The target is hypoxia-inducible factor-proline dioxygenase.

Target sequence: MVACYPGNGTGYVRHVDNPNGDGRCVTCIYYLNKDWDAKVSGGILRIFPEGKAQFADIEPKFDRLLFFWSDRRNPHEVQPAYATRYAITVWYFDADERARAKVKYLTGEKGVRVELNKPSDSVGKDVF

Starting nanobody, numbered sequentially along the chain: QVQLQESGGGLVQPGGSLRLSCAASGFTFSLSEMSWVRQAPGEGREWVSDIMPIGLQTFYADSVKGRFTIARDNVKNTLYLLMDSLKSDDTAVYYCARDEFDEEDPEFNFFAHWGQGTQVTVSS

All structures and binding outcomes here are computed predictions, and none has been measured.

The first variant makes E107Y and F111I in the binder's CDR3. E107 only grazes target R113 and K118, while F111 lies against the target's helical residues K102, Y105 and L106. The modelled interaction gets weaker, so the starting design remains the incumbent, the best so far. No reliable pose emerges. Isoleucine may cover the helix less well than a broad ring, though either mutation could be responsible.

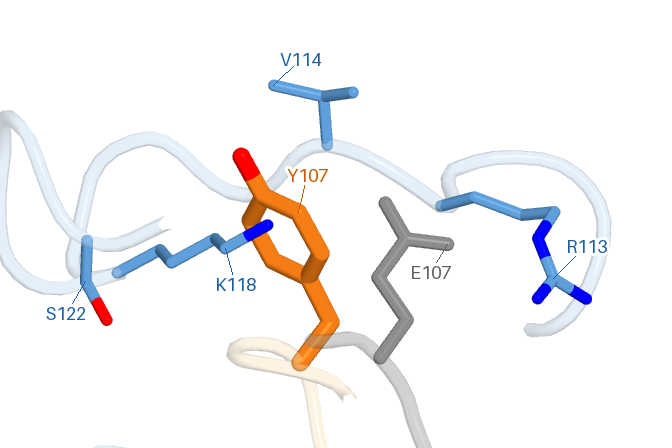
E107Y laid onto the incumbent's pose near target R113 and K118, with the old side chain gray, the new one orange and target residues blue. Each close-up shows one of several predicted models, with close polar atoms joined by dashes; the text follows the consensus of the predictions, so the two can differ.

Next, E107Y is paired with E104T, which replaces a CDR3 glutamate that brushes target G124. The modelled interaction is essentially unchanged. In a shifted pose, Y107 rests on target E115 and T104 has no lasting contact. Both glutamates appear dispensable, which points to F111I as the likelier cause of the previous loss.

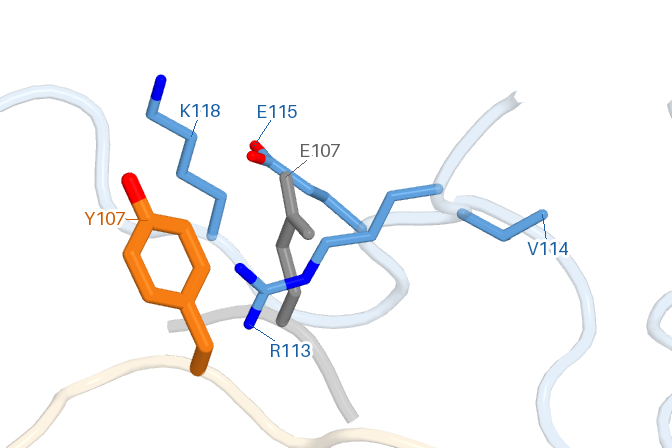
E107Y beside target R113, V114, E115 and K118.

D99Y and F111E alter two CDR3 residues that meet target K102: D99 through a salt bridge, and F111 as part of its packing on the helix. The modelled interaction becomes far weaker. The variant cannot be placed with confidence, but a carboxylate would plausibly be a poor partner for target L106, and tyrosine may crowd the space beside the lysine.

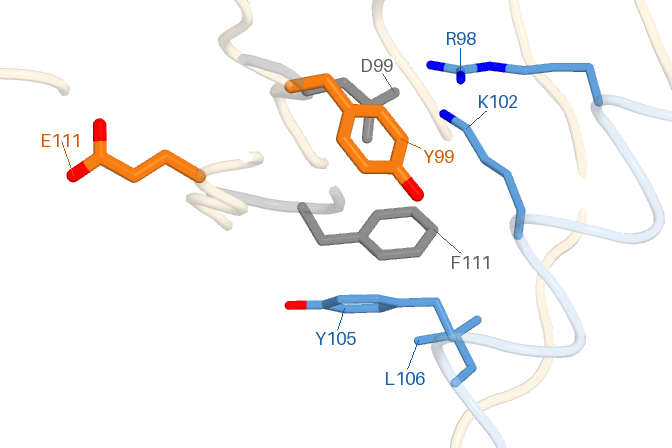
F111E and D99Y laid onto the incumbent's pose, with target R98, K102, Y105 and L106.

N109E and F110I change neighbours in CDR3. N109 has no stable contact, whereas F110 packs against target R98, K102 and Y105 and hydrogen-bonds to that tyrosine through its backbone. The result is a much weaker modelled interaction, with no dependable pose. A side chain branched close to the backbone may fit badly at 110, or the added charge may disturb the loop.

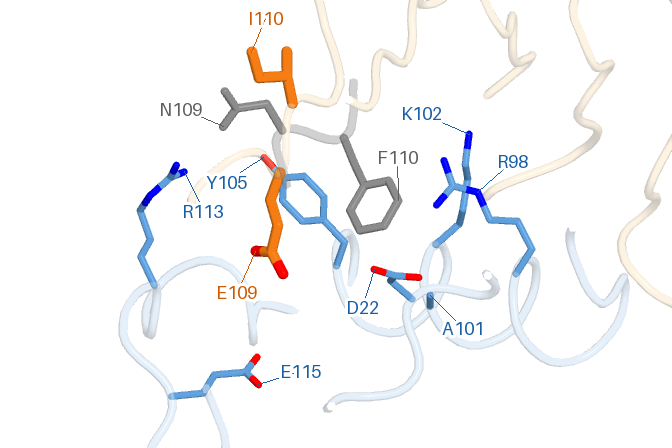
F110I and N109E overlaid on the incumbent's pose near target R98, K102, Y105 and R113.

F101Y and E103D modify CDR3 residues that lean on target W91 and K125, respectively. Predicted binding stays about level. The pose moves, leaving Y101 just within reach of target F93 and D103 without a steady partner. Neither original contact seems decisive in this setting.

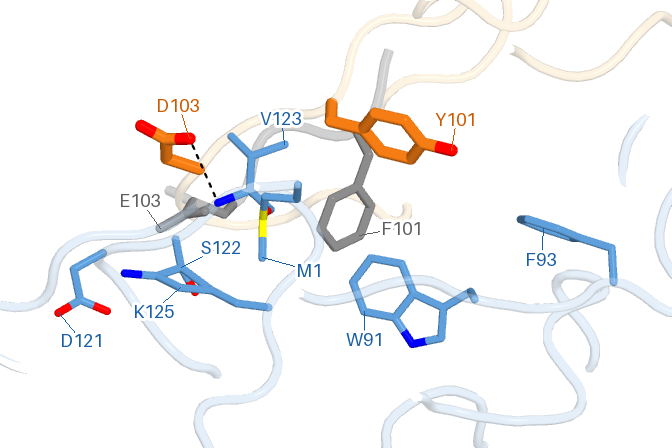
E103D and F101Y with target W91, F93 and K125.

The next variant places tyrosines in CDR2, as D50Y and M52Y, and in CDR3, as E103Y. D50 forms a salt bridge with target K102, M52 touches target F93, and E103 lies against target K125. Together the mutations weaken the modelled interaction. There is no trustworthy pose to inspect, though trading a charge partner of the lysine for a bulky ring is one plausible cost.

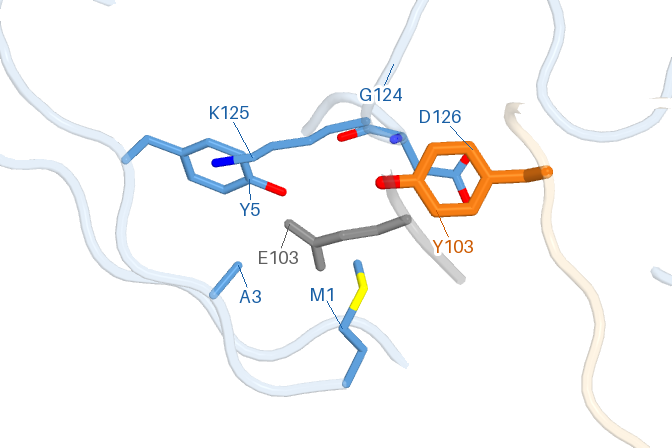
E103Y placed on the incumbent's pose near target M1, Y5 and K125.

E104S, P106D and F110E all fall in CDR3. E104 skims target G124, P106 skims target K118, S122 and V123, and F110 sits on the helix. The modelled interaction comes out weaker, and the pose is uncertain. An acid might seem suited to target R98 and K102, but their long carbon chains also offer nonpolar surface, which phenylalanine probably covers better.

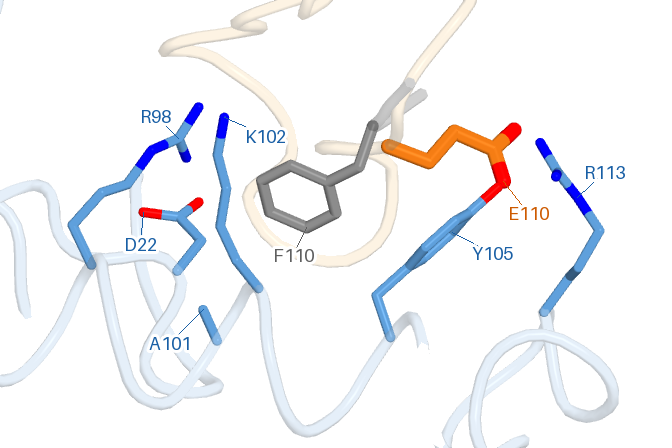
F110E laid onto the incumbent's pose among target R98, A101, K102 and Y105.

G55T adds a side chain at a CDR2 position with no steady contact, and D105T removes a CDR3 salt bridge to target R113. The modelled interaction gets stronger, and this variant becomes the incumbent. In a shifted pose, T55 packs against target Y92, binder Q57 and F108 both reach target F93, and T105 has no regular partner. Fuller coverage of the aromatic strand may outweigh the lost bridge, although neither mutation is tested alone.

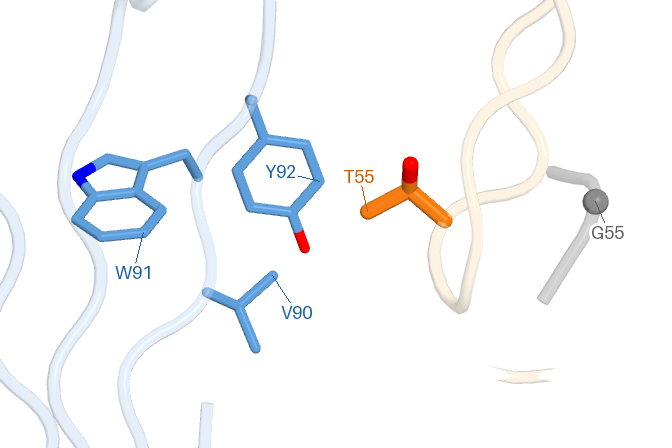
G55T by target V90, W91 and Y92, with the old binder laid onto the new pose.

On that background come E33D in CDR1 and E103A and P106N in CDR3. E33 bridges target R98 and K102, while E103 and P106 now lightly touch target M1 and R24, respectively. The modelled interaction strengthens, and all three mutations are carried forward. As the pose adjusts, N106 hydrogen-bonds to target R24 and the backbone of target V16 and D17. A103 meets target K125, D33 keeps only the arginine bridge, and binder D50 gains one to that same R98. Binder W114 leaves target L106. An amide can donate and accept hydrogen bonds that proline's ring cannot, making N106 a plausible but unproven source of the gain.

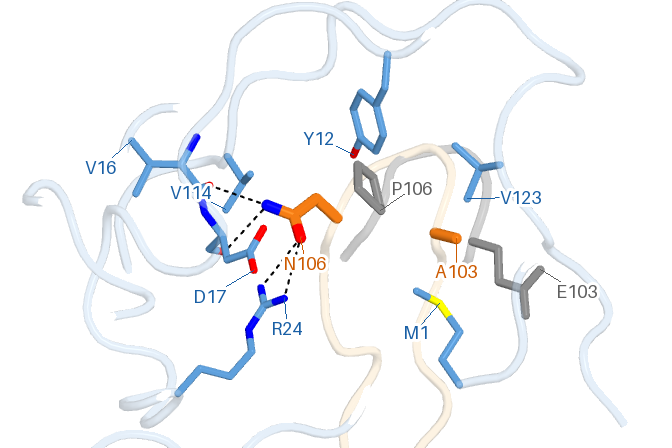
P106N and E103A with target M1, V16, D17 and R24.

T28A and D33W in CDR1 are combined with N109Y in CDR3. T28 has no consistent contact, D33 pairs with target R98, and N109 grazes target Y105. Against the incumbent, the modelled interaction is weaker. The binder shifts, with W33 on target F93 and R98, Y109 on target R113, and A28 still free. Binder positions 33 and 50 both lose their bridges to target R98, so the added packing may not repay the lost charge pairing.

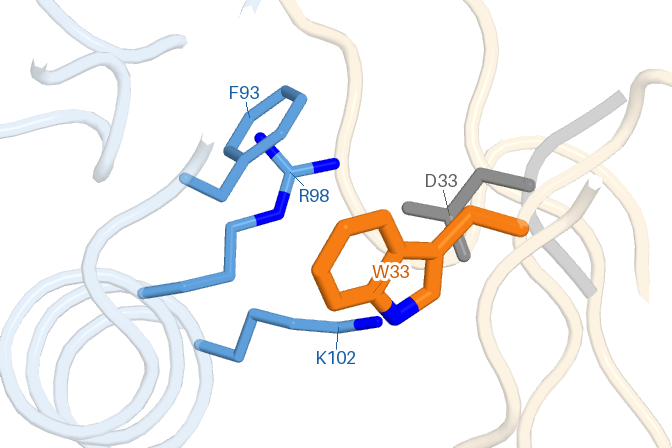
D33W next to target F93, R98 and K102.

D99S and F110L shrink two CDR3 side chains. In the incumbent, D99 bridges target R98 and K102, and F110 covers those two plus target A101 and Y105. The modelled interaction holds about steady, and neither mutation is kept. S99 only brushes the lysine, while L110 retains the packing on target K102 and Y105 and the backbone hydrogen bond. The shifted pose also brings binder F108 onto target R98 and binder W114 back onto target L106, which may compensate.

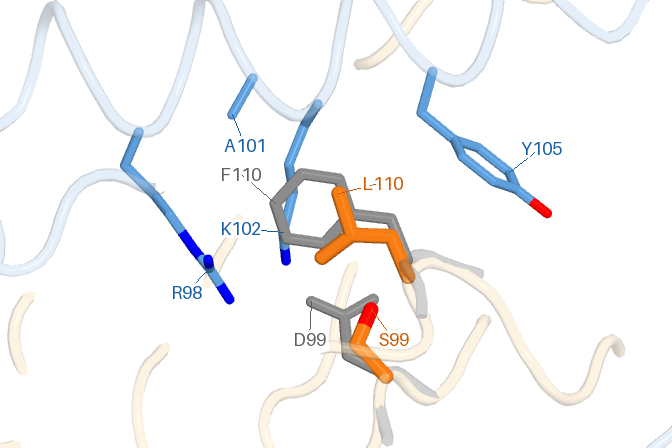
F110L and D99S near target R98, A101, K102 and Y105, with the old binder laid onto the new pose.

D33E returns glutamate to CDR1, where aspartate bridges only target R98, and D99T removes the CDR3 acid that bridges target R98 and K102. This pair gives a stronger modelled interaction and takes over as the incumbent. E33 reaches both basic residues, while T99 touches them lightly. Binder F108 gains target R98 and binder W114 regains target L106, although some contacts go, including the bridge from binder D50 to the arginine. The longer acid at 33 may make one at 99 unnecessary, but the two effects cannot be separated.

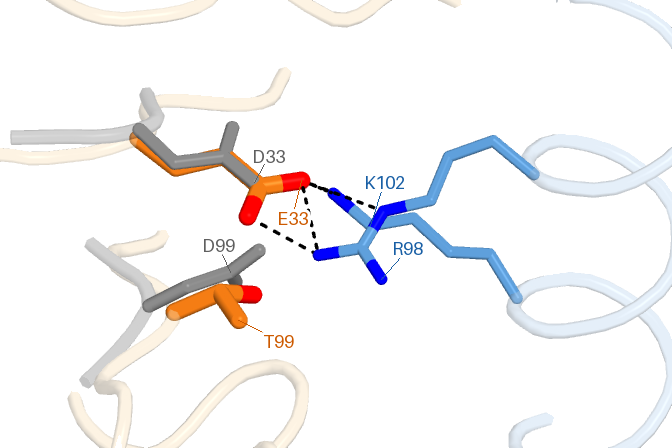
D33E and D99T facing target R98 and K102.

F59L, F110L and F111T replace three phenylalanines. F59 in CDR2 contacts target F93, A95 and R98, and the CDR3 pair lines the target helix from R98 to L106. The modelled interaction weakens sharply. L59 loses target F93, L110 packs only against target L106, and T111 makes no lasting contact. Since leucine at 110 is tolerated alongside D99S, the cost more likely comes from the other mutations or from removing several rings at once.

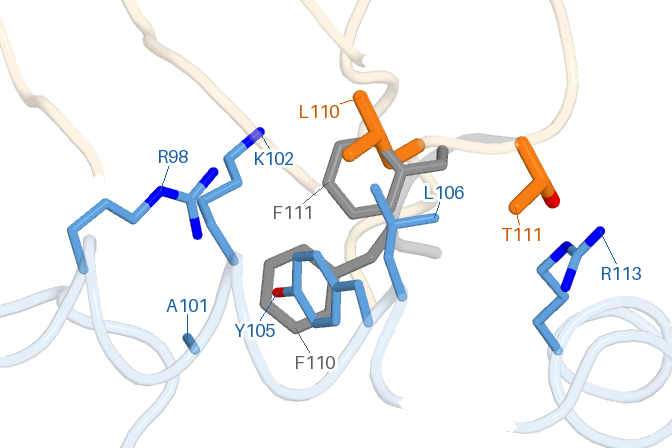
F110L and F111T along target R98, K102, Y105 and L106.

N106D and F111Y act on separate CDR3 contacts: the hydrogen bonds to target V16, D17 and R24, and the packing on target K102, Y105 and L106. A weaker modelled interaction follows. Y111 preserves the packing and adds a hydrogen bond to the backbone of target K102. D106 gains a salt bridge to target R24, but loses the bonds to the target backbone and sits near the like charge of target D17. That makes N106D the likelier cause, since a carboxylate cannot donate hydrogen bonds as the amide does.

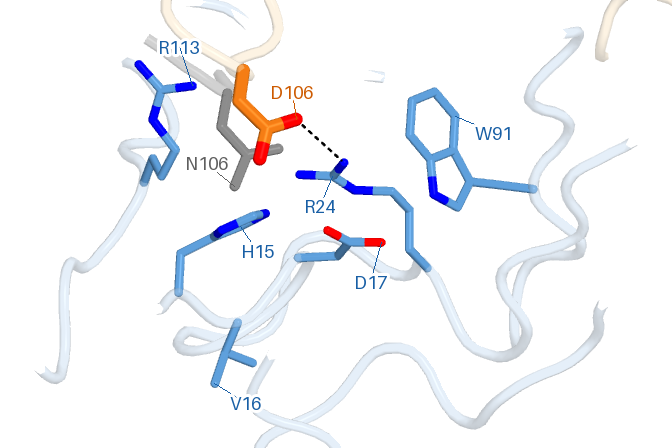
N106D among target V16, D17, R24 and R113.

I54F and F59W in CDR2 accompany N106L in CDR3. I54 rests on target V90, F59 on target F93, A95 and R98, and N106 bonds to target V16, D17 and R24. The modelled interaction is far weaker. In the altered pose, F54 has no steady contact, W59 keeps only target A95, and L106 keeps only its backbone bond to target R24. Binder T55 and Q57 also lose their packing on target Y92. The larger rings may displace CDR2, while leucine lacks the polar group for the loop contacts.

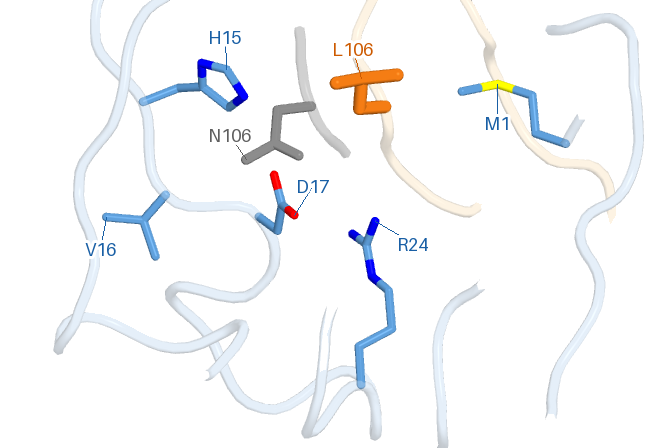
N106L beside target V16, D17 and R24.

F108T and F110E make two CDR3 positions polar. F108 spans target D22, R24, F93 and R98, and F110 covers target R98, A101, K102 and Y105. The modelled interaction loses strength. E110 does bridge target R98 and K102, but T108 merely grazes target R113, and in the shifted pose binder S35 and N106 lose hydrogen bonds. New charge pairs apparently do not make up for the two rings and the arrangement they support.

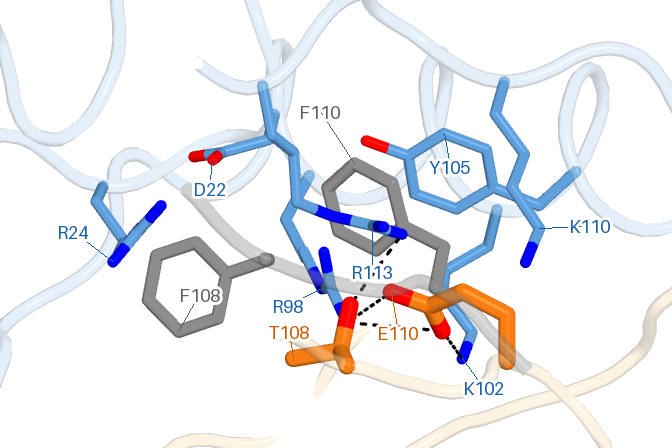
F110E and F108T with target D22, R24, R98, K102 and R113.

Q57M in CDR2 joins F108Y and F111V in CDR3. Q57 packs against target Y92 and F93 and bonds to the latter's backbone, F108 lies between the target's loop, strand and helix, and F111 covers target K102, Y105 and L106. The modelled interaction gets much weaker. Y108 keeps the same partners, but M57 disengages, V111 reaches only target L106, and neighbouring CDR2 residues lose strand contacts as the pose moves. The changes at 57 and 111 are therefore the more probable causes.

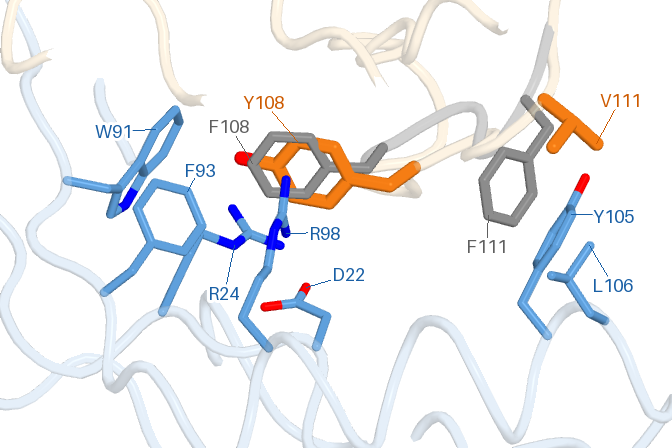
F108Y and F111V near target R24, F93, Y105 and L106, with the old binder laid onto the new pose.

The best design overall is the incumbent produced by D33E and D99T. It differs from the start by G55T, D99T, E103A, D105T and P106N, and its modelled interaction is far stronger, with a confidently predicted interface.

Final sequence: QVQLQESGGGLVQPGGSLRLSCAASGFTFSLSEMSWVRQAPGEGREWVSDIMPITLQTFYADSVKGRFTIARDNVKNTLYLLMDSLKSDDTAVYYCARTEFDAETNEFNFFAHWGQGTQVTVSS

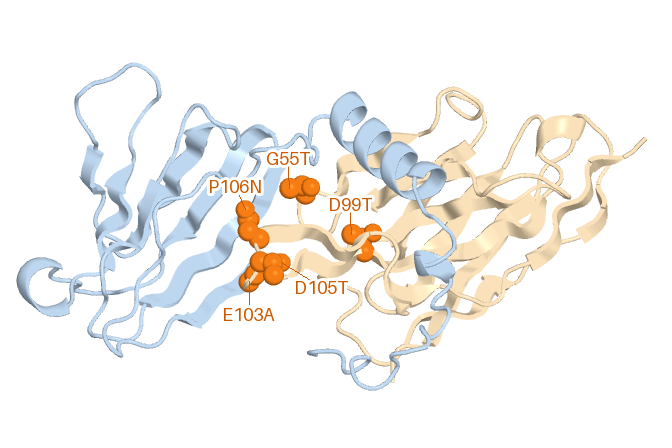
The final complex, with the target pale blue, the binder pale orange and side chains that differ from the start as orange spheres.

The predictions favor a binder that holds three parts of this target together, though the evidence comes from combined mutations. On the target helix, R98 and K102 take charge partners from binder E33 and D50, with a hydrogen bond from binder S35. Binder F110 and F111 cover the helix's nonpolar surface, helped by framework V37, R45, W47 and W114. Along the target strand from V90 to F93, the favored binder residues are M52, I54, T55, the hydrogen-bonding Q57, F59 and F101. At the target loops, the predictions prefer an amide at binder position 106 and an aromatic ring at 108.

Acids at binder positions 99, 103 and 105 appear unnecessary, and small neutral residues serve there. Leucine at 110 is tolerated in one setting. The predictions disfavor variants that remove the ring at 111, put glutamate at 110, replace the amide at 106 with aspartate or leucine, or introduce larger aromatic side chains at 33, 50, 54 or 59.